# Side-chain replacements in a minibinder against a YhcH/YjgK/YiaL family protein

The target is a YhcH/YjgK/YiaL family protein from Metamycoplasmataceae.

Target sequence: MIYDKLENISRYQNLNKNFDKAIKWLSNLDLNHLPEGVFEIDGKKVYGFHVDVEGYDDLNKQYEVHQVYADLHIVVDEREKFYYLYESELTHKKNDYSQKNDVQLFELPNERNLLAPIKHEFLLFLPKEGHVPKYISSRDKFKKFVLKIQW

Starting binder sequence: SKIVDALYGEFGSLEELLKFLEDPQPAVELFFFFKENPGAIDLFIARVESENDKDTPRVVKQLKKIKRAIEAH

Modelled complex:
Amino acid sequence: MIYDKLENISRYQNLNKNFDKAIKWLSNLDLNHLPEGVFEIDGKKVYGFHVDVEGYDDLNKQYEVHQVYADLHIVVDEREKFYYLYESELTHKKNDYSQKNDVQLFELPNERNLLAPIKHEFLLFLPKEGHVPKYISSRDKFKKFVLKIQW
Amino acid sequence: SKIVDALYGEFGSLEELLKFLEDPQPAVELFFFFKENPGAIDLFIARVESENDKDTPRVVKQLKKIKRAIEAH
Repeated sequence: MIYDKLENISRYQNLNKNFDKAIKWLSNLDLNHLPEGVFEIDGKKVYGFHVDVEGYDDLNKQYEVHQVYADLHIVVDEREKFYYLYESELTHKKNDYSQKNDVQLFELPNERNLLAPIKHEFLLFLPKEGHVPKYISSRDKFKKFVLKIQW
Repeated sequence: SKIVDALYGEFGSLEELLKFLEDPQPAVELFFFFKENPGAIDLFIARVESENDKDTPRVVKQLKKIKRAIEAH
């Protein structure tokens, strides 16, 4: 995973061709006028969403793992906290991998590697990396800005 | 249309469809489905409107968000 300020994202060029497209798109983005809803950057290779999601309280947190897409979370709500865990430590699957949704869900075996980013920071989770997004200690709806990058 | 009827038939209720639409990843999947099938979203909205269910207004609201996103492209 990568955790950095959005202003530093160009440091990570040449890791993946589709990520380079996301970086270029972000360089032209007005952070005060984010696109709303679902949008394409390059079809299904690079797309994103800026939508309300339901938060996790302390009881319903769960790990997500993707196999095809990396998640680029660009922080817009500072209440949001993230967990990160190595694939090898994800042992209690809640379901089988969904190829349609590119996701597998896991129970939370432990709560180490907590991250509390601020606005204009980003977190990149690669395929096979365990992460918990949406943790605001409440089931309230809040806005998220996320790019999906076919890796 | 057969495509709209098939999609509608995948949901057991408007409550299940609403839960599907309120999750970003499933909503993205419907975005690409309707983008690939021009005109289908209007027919699907009309099908949902015909149900007169307690969840109809919320489902239609979510579908109209997807429609606006497709049109903004």

All structures and outcomes described here are computed predictions, and none has been measured.

## Helix 3 and the binder's periphery

The first round combines E29->L and F31->E in helix 3 of the binder. In the starting design, E29 forms a salt bridge with target K100, and F31 rests against target V38 and E40. The double variant is expected to bind more weakly than the starting design, which remains the working design. It cannot be placed reliably on the target, so its contacts are unknown. Leucine cannot pair with a lysine's charge, and a glutamate at 31 could repel target E40, so either replacement may be responsible.

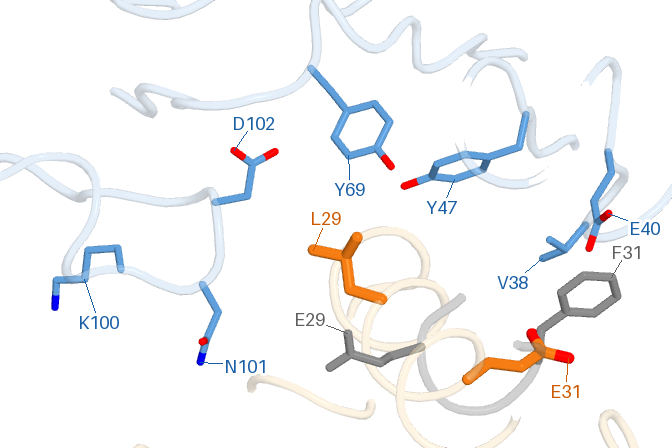
E29->L and F31->E with target V38, E40, Y47, Y69, K100, N101 and D102, showing old side chains in gray, new ones in orange and target residues in blue. Each close-up shows one of several predicted models, with close polar atoms joined by dashes; the description keeps to bonds found in a majority of the models.

The second round makes the replacement D55->Y in helix 5, where the aspartate has no lasting contact with the target. Predicted binding is essentially unchanged, and the working design stays as it is. The variant's position on the target is uncertain, but a neutral result is plausible for a site away from the interface.

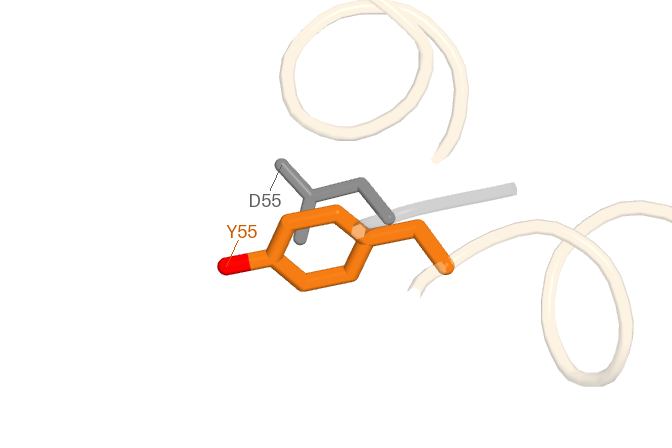
D55->Y, with no target residue near enough to be drawn.

The third round pairs P24->F with F32->S. Binder P24 sits against the hydrophobic target residues F49, V51 and V53, while F32 lies across target E40, G43, K44 and Y47. According to the prediction, this variant binds worse than the working design, and it is set aside. No dependable model of the complex emerges. Phenylalanine may be too large for the site that proline occupies, and serine offers little of the surface of the ring it replaces, but the two effects cannot be separated.

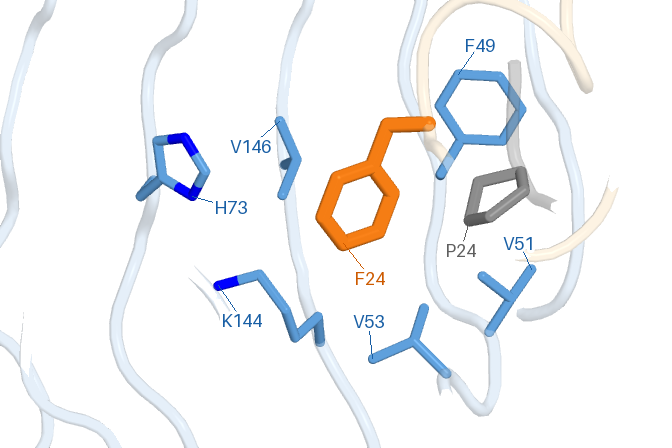
P24->F with target F49, V51, V53, H73, K144 and V146.

In the fourth round, F32->N accompanies E36->R. Binder F32 again starts on the patch around target Y47, and binder E36 forms a salt bridge with target K44. The variant is modelled as binding less tightly than the working design and is dropped. Its contacts are unresolved, although an arginine facing target K44 would presumably turn attraction into repulsion. Both variants with a small polar residue at 32 lose ground, which hints that the ring matters, but neither changes that position alone.

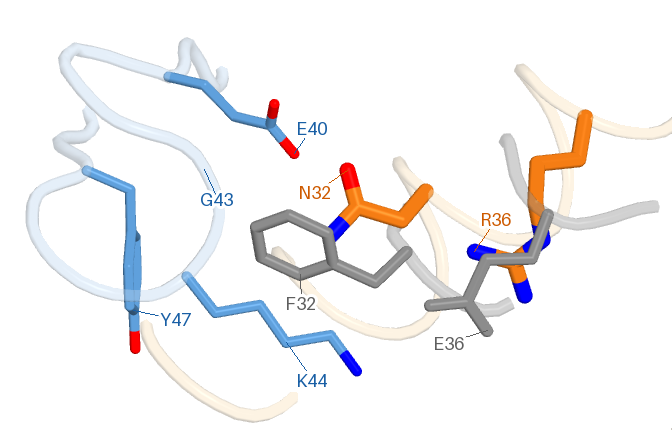
F32->N and E36->R with target E40, G43, K44 and Y47.

The fifth round tests F31->L alone, replacing the ring that lies against target V38 and E40. The computed result is a loss in affinity, so the working design keeps F31. The variant has no trustworthy bound structure. Because leucine is also hydrophobic, the loss suggests that this site needs the reach or flat face of an aromatic ring as well.

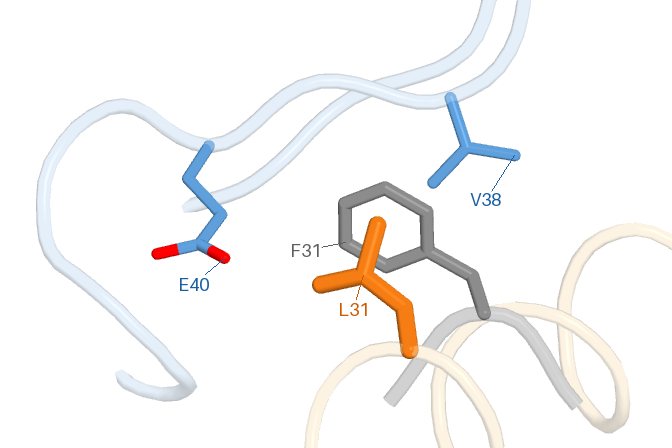
F31->L with target V38 and E40.

## The target's K100 loop and V38 strand

The sixth round introduces E29->N, replacing the glutamate that leans on target K100 and pairs with its charge. This variant is expected to bind more strongly, and it becomes the working design. Binder N29 hydrogen bonds to the backbone of target K100 and to target N101, while binder H73 loses its hydrogen bond to the backbone of target E40. The shorter, neutral amide probably suits this loop because it can engage the main chain directly, whereas a salt bridge to a flexible lysine often contributes little in water.

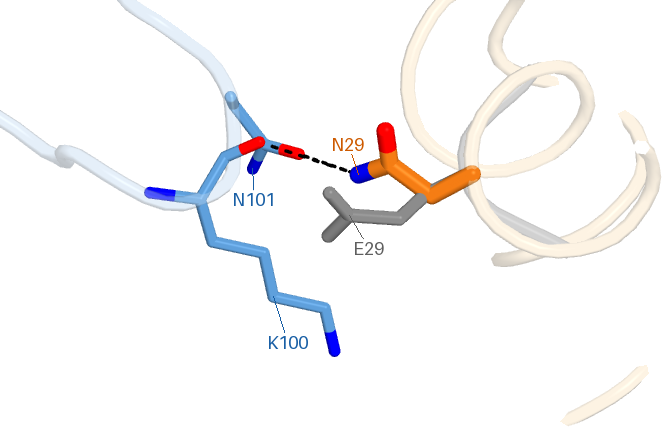
E29->N with target K100 and N101.

The seventh round combines N52->D and A69->S. Binder N52 lies in a loop with no regular target partner, and A69, in helix 5, only grazes target V38. Predicted binding improves, and both replacements enter the working design. Binder D52 still makes no consistent contact, whereas S69 hydrogen bonds to the backbone of target V38. A small hydroxyl satisfying a backbone group on the strand is the more visible explanation, though an indirect contribution from the loop cannot be excluded.

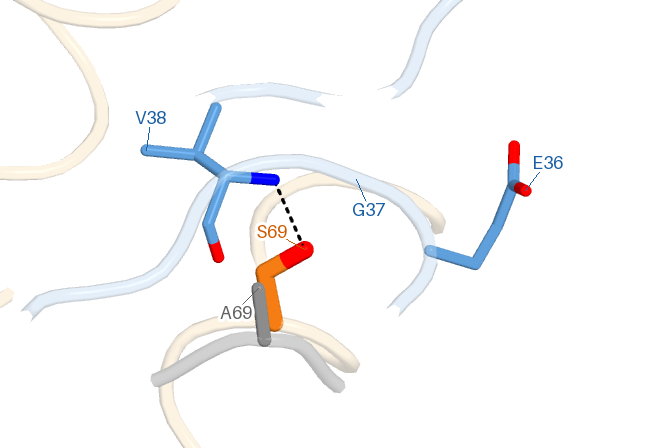
A69->S with target E36, G37 and V38.

The eighth round makes the reversions N29->E and S69->A, at the residues that hydrogen bond to the target's K100 loop and V38 backbone, respectively. The prediction has this variant binding far worse than the working design, which keeps N29 and S69. Binder E29 merely rests on target K100, and A69 makes only slight contact with target V38. Elsewhere, binder F20 settles against target K100, but binder E22 loses a salt bridge with target K141 and binder Q25 parts from target N101. The result suggests that the hydrogen bonds from 29 and 69 are valuable as a set, without showing the share of each.

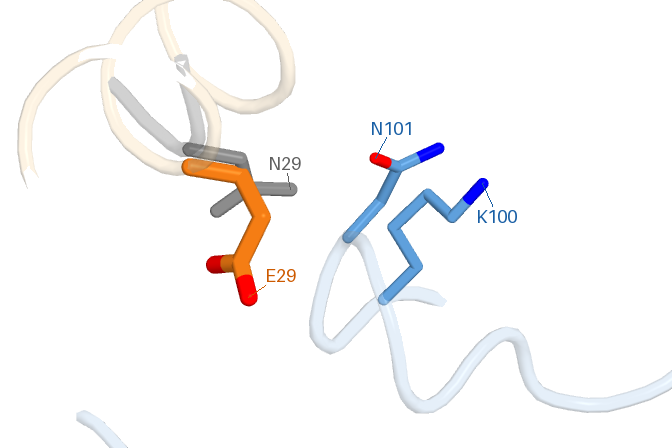
N29->E with target K100 and N101.

The ninth round tries F31->K, again replacing the ring beside target V38 and E40. The variant is modelled as binding far less tightly than the working design and is discarded. No reliable bound arrangement is found. Lysine could in principle pair with target E40, but that possibility apparently does not make up for removing the aromatic surface from V38.

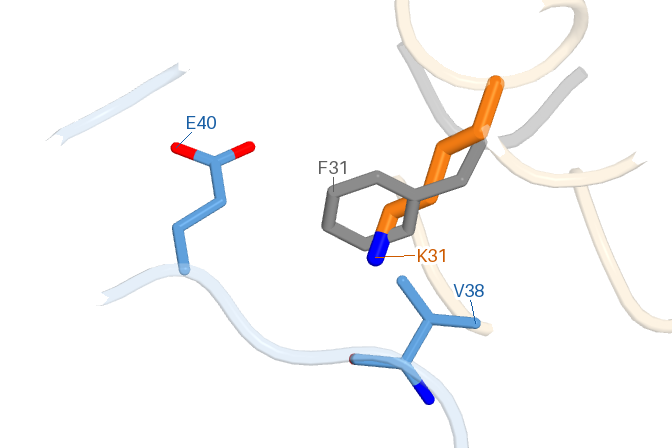
F31->K with target V38 and E40.

## The target's charged surface and adjoining strands

The tenth round joins F20->Y to Q25->D. Binder F20, in helix 2, has no persistent target contact, while Q25 hydrogen bonds to target Y47 and lies against target N101. The calculation returns a gain in affinity, and both replacements are carried forward. Binder Y20 brushes target K100 and N101, and D25 forms a salt bridge with target K148, despite lying close to the acidic target residues E64 and D71. The new charge pair may outweigh that repulsion, and the tyrosine hydroxyl may suit the polar loop, but neither is tested alone.

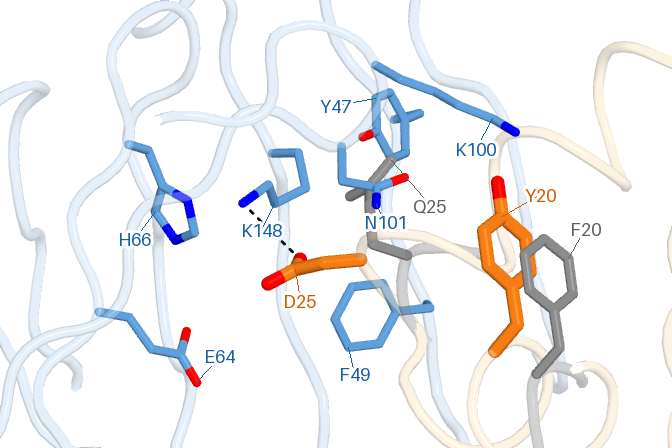
Q25->D and F20->Y with target Y47, F49, E64, H66, K100, N101 and K148.

The eleventh round reverses a charge with E22->R. Binder E22 forms a salt bridge with target K141 but also lies near target E54. Binding is expected to be on par with the working design, which retains E22. The arginine gives up the salt bridge and sits near the like charge of K141. Relief of the repulsion from E54 may offset this, or charges at this mixed site may simply count for little.

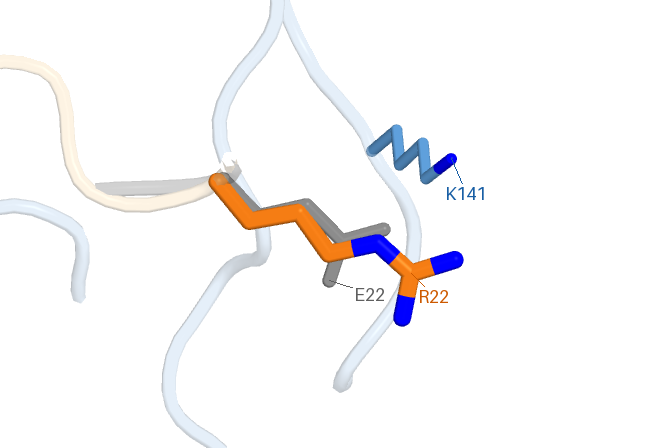
E22->R with target K141.

The twelfth round makes the replacement S69->K, where the serine nestles against target V38 and hydrogen bonds to its backbone. Predicted binding is greatly weakened, and S69 stays. The model gives no firm placement for the variant. Since alanine and serine are both accommodated here, the likely difficulty is a long, charged side chain where helix 5 closely approaches the strand, together with the loss of the hydroxyl.

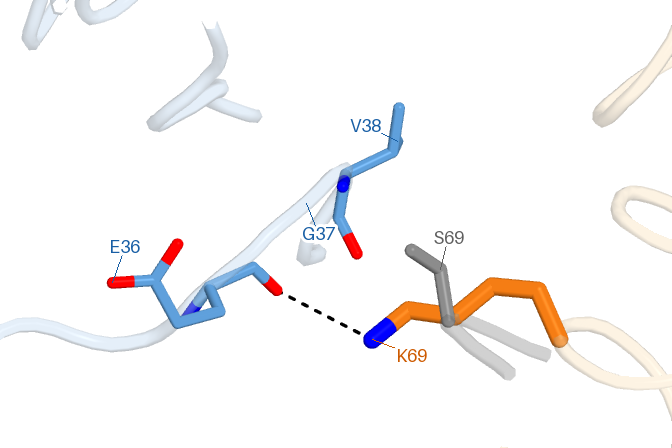
S69->K with target E36, G37 and V38.

The thirteenth round combines P24->D and D25->L. Binder P24 contacts target F49, V51 and V53, and D25 pairs with target K148. According to the prediction, the variant binds far worse than the working design, and it is not kept. Binder D24 only skims target V53 and K134, while L25 meets target F49 and cannot form the salt bridge. Binder E22 also loses its pairing with target K141, and S69 its close fit against target V38. The pair probably mismatches the surface, bringing a charge to a hydrophobic patch and a hydrocarbon to a charged site.

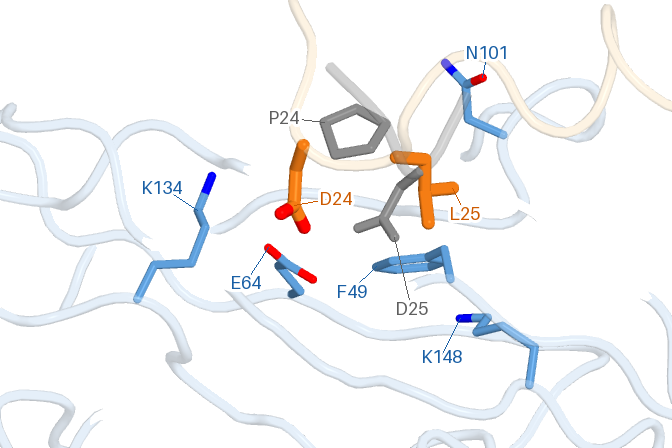
P24->D and D25->L, with the old binder laid onto the new pose, beside target F49, E64, N101, K134 and K148.

The fourteenth round tests R58->K in helix 5, where the arginine lies near the like charge of target K141. The variant is modelled as binding about as tightly as the working design, so R58 remains. The lysine has no stable target contact, which suggests that the original proximity costs little.

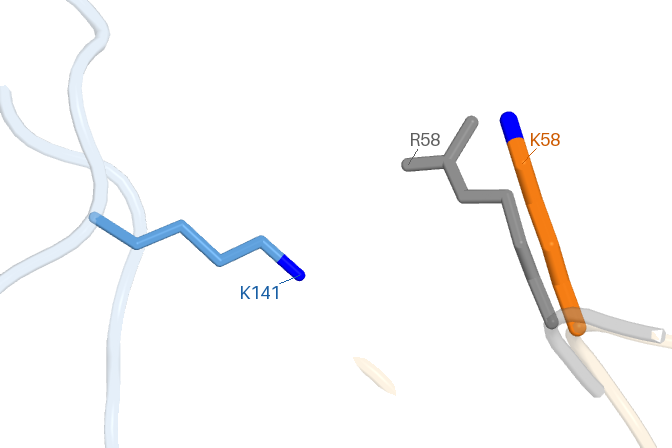
R58->K with target K141.

## Around target E40

The fifteenth round introduces F31->Y at the ring that covers target V38 and E40. The computed outcome is a gain in affinity, and Y31 joins the working design. Tyrosine preserves the packing against both residues and adds a hydrogen bond to E40. This probably explains why it fares better than leucine, lysine or the glutamate tried in a pair, since it alone keeps the ring while offering the carboxylate a donor.

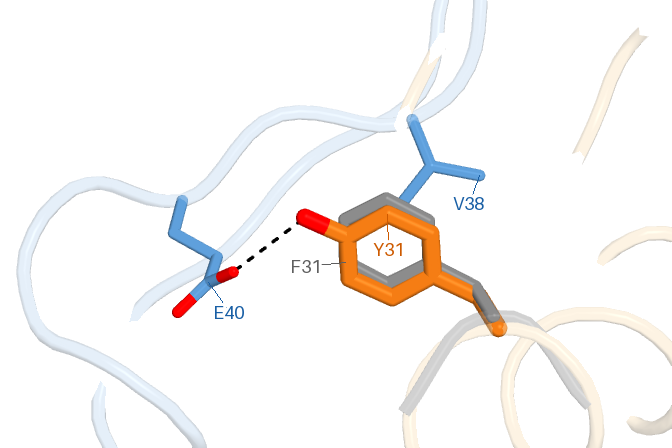
F31->Y with target V38 and E40.

The sixteenth round tries K35->Y, one helical turn along, where the lysine lies against target E40 and forms a salt bridge with it. This variant is expected to bind much more weakly than the working design, which keeps K35. The tyrosine hardly reaches E40. Position 35 therefore appears to depend on a flexible, positively charged side chain, even though tyrosine serves the same glutamate well from position 31.

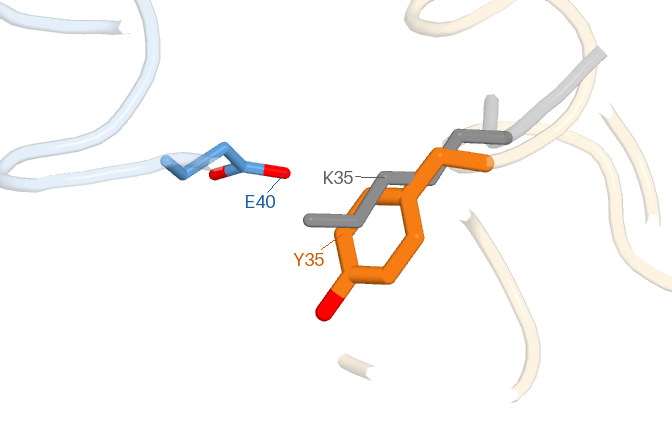
K35->Y with target E40.

## The interface as a whole

The best design is the one from the fifteenth round, carrying F20->Y, Q25->D, E29->N, F31->Y, N52->D and A69->S. It is predicted to bind far better than the starting design, and its interface is modelled with confidence.

Final binder sequence: SKIVDALYGEFGSLEELLKYLEDPDPAVNLYFFFKENPGAIDLFIARVESEDDKDTPRVVKQLKKIKRSIEAH

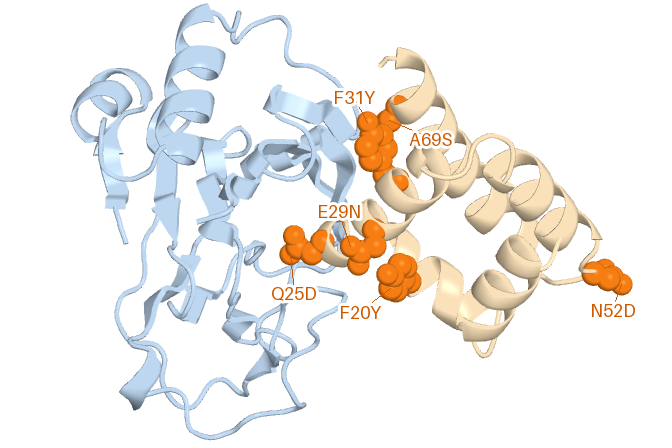
The whole final complex, with the target in pale blue, the binder in pale orange and the side chains that differ from the start as orange spheres.

The predictions favor an interface carried by binder helix 3. Its nonpolar contacts come from a compact P24 on target F49, V51 and V53, from V28 on target V38 and Y47, and from an aromatic F32 on the patch around target Y47. The evidence for P24 and F32 comes from paired replacements, and that for V28 from the modelled structure alone. The clearest preferences surround target E40, with an aromatic hydrogen bond donor at binder position 31 and a lysine at 35.

They also favor short polar side chains that reach the target's backbone, namely asparagine at 29 for the K100 loop and, probably, serine at 69 for V38. In the final model, binder Y20 hydrogen bonds to target N101, and binder E10, E22, D25 and E36 pair with target K100, K141, K148 and K44, respectively. These pairs need not all matter, since position 22 tolerates a charge reversal, and the replacements at peripheral binder positions 55 and 58 are similarly neutral.

The predictions argue against removing the ring at 31, exchanging the lysine at 35 for a neutral aromatic, or placing a long, charged residue at 69. With less certainty, they also disfavor bulk or charge at 24, leucine at 25 or 29, a small polar residue at 32 and a positive charge at 36.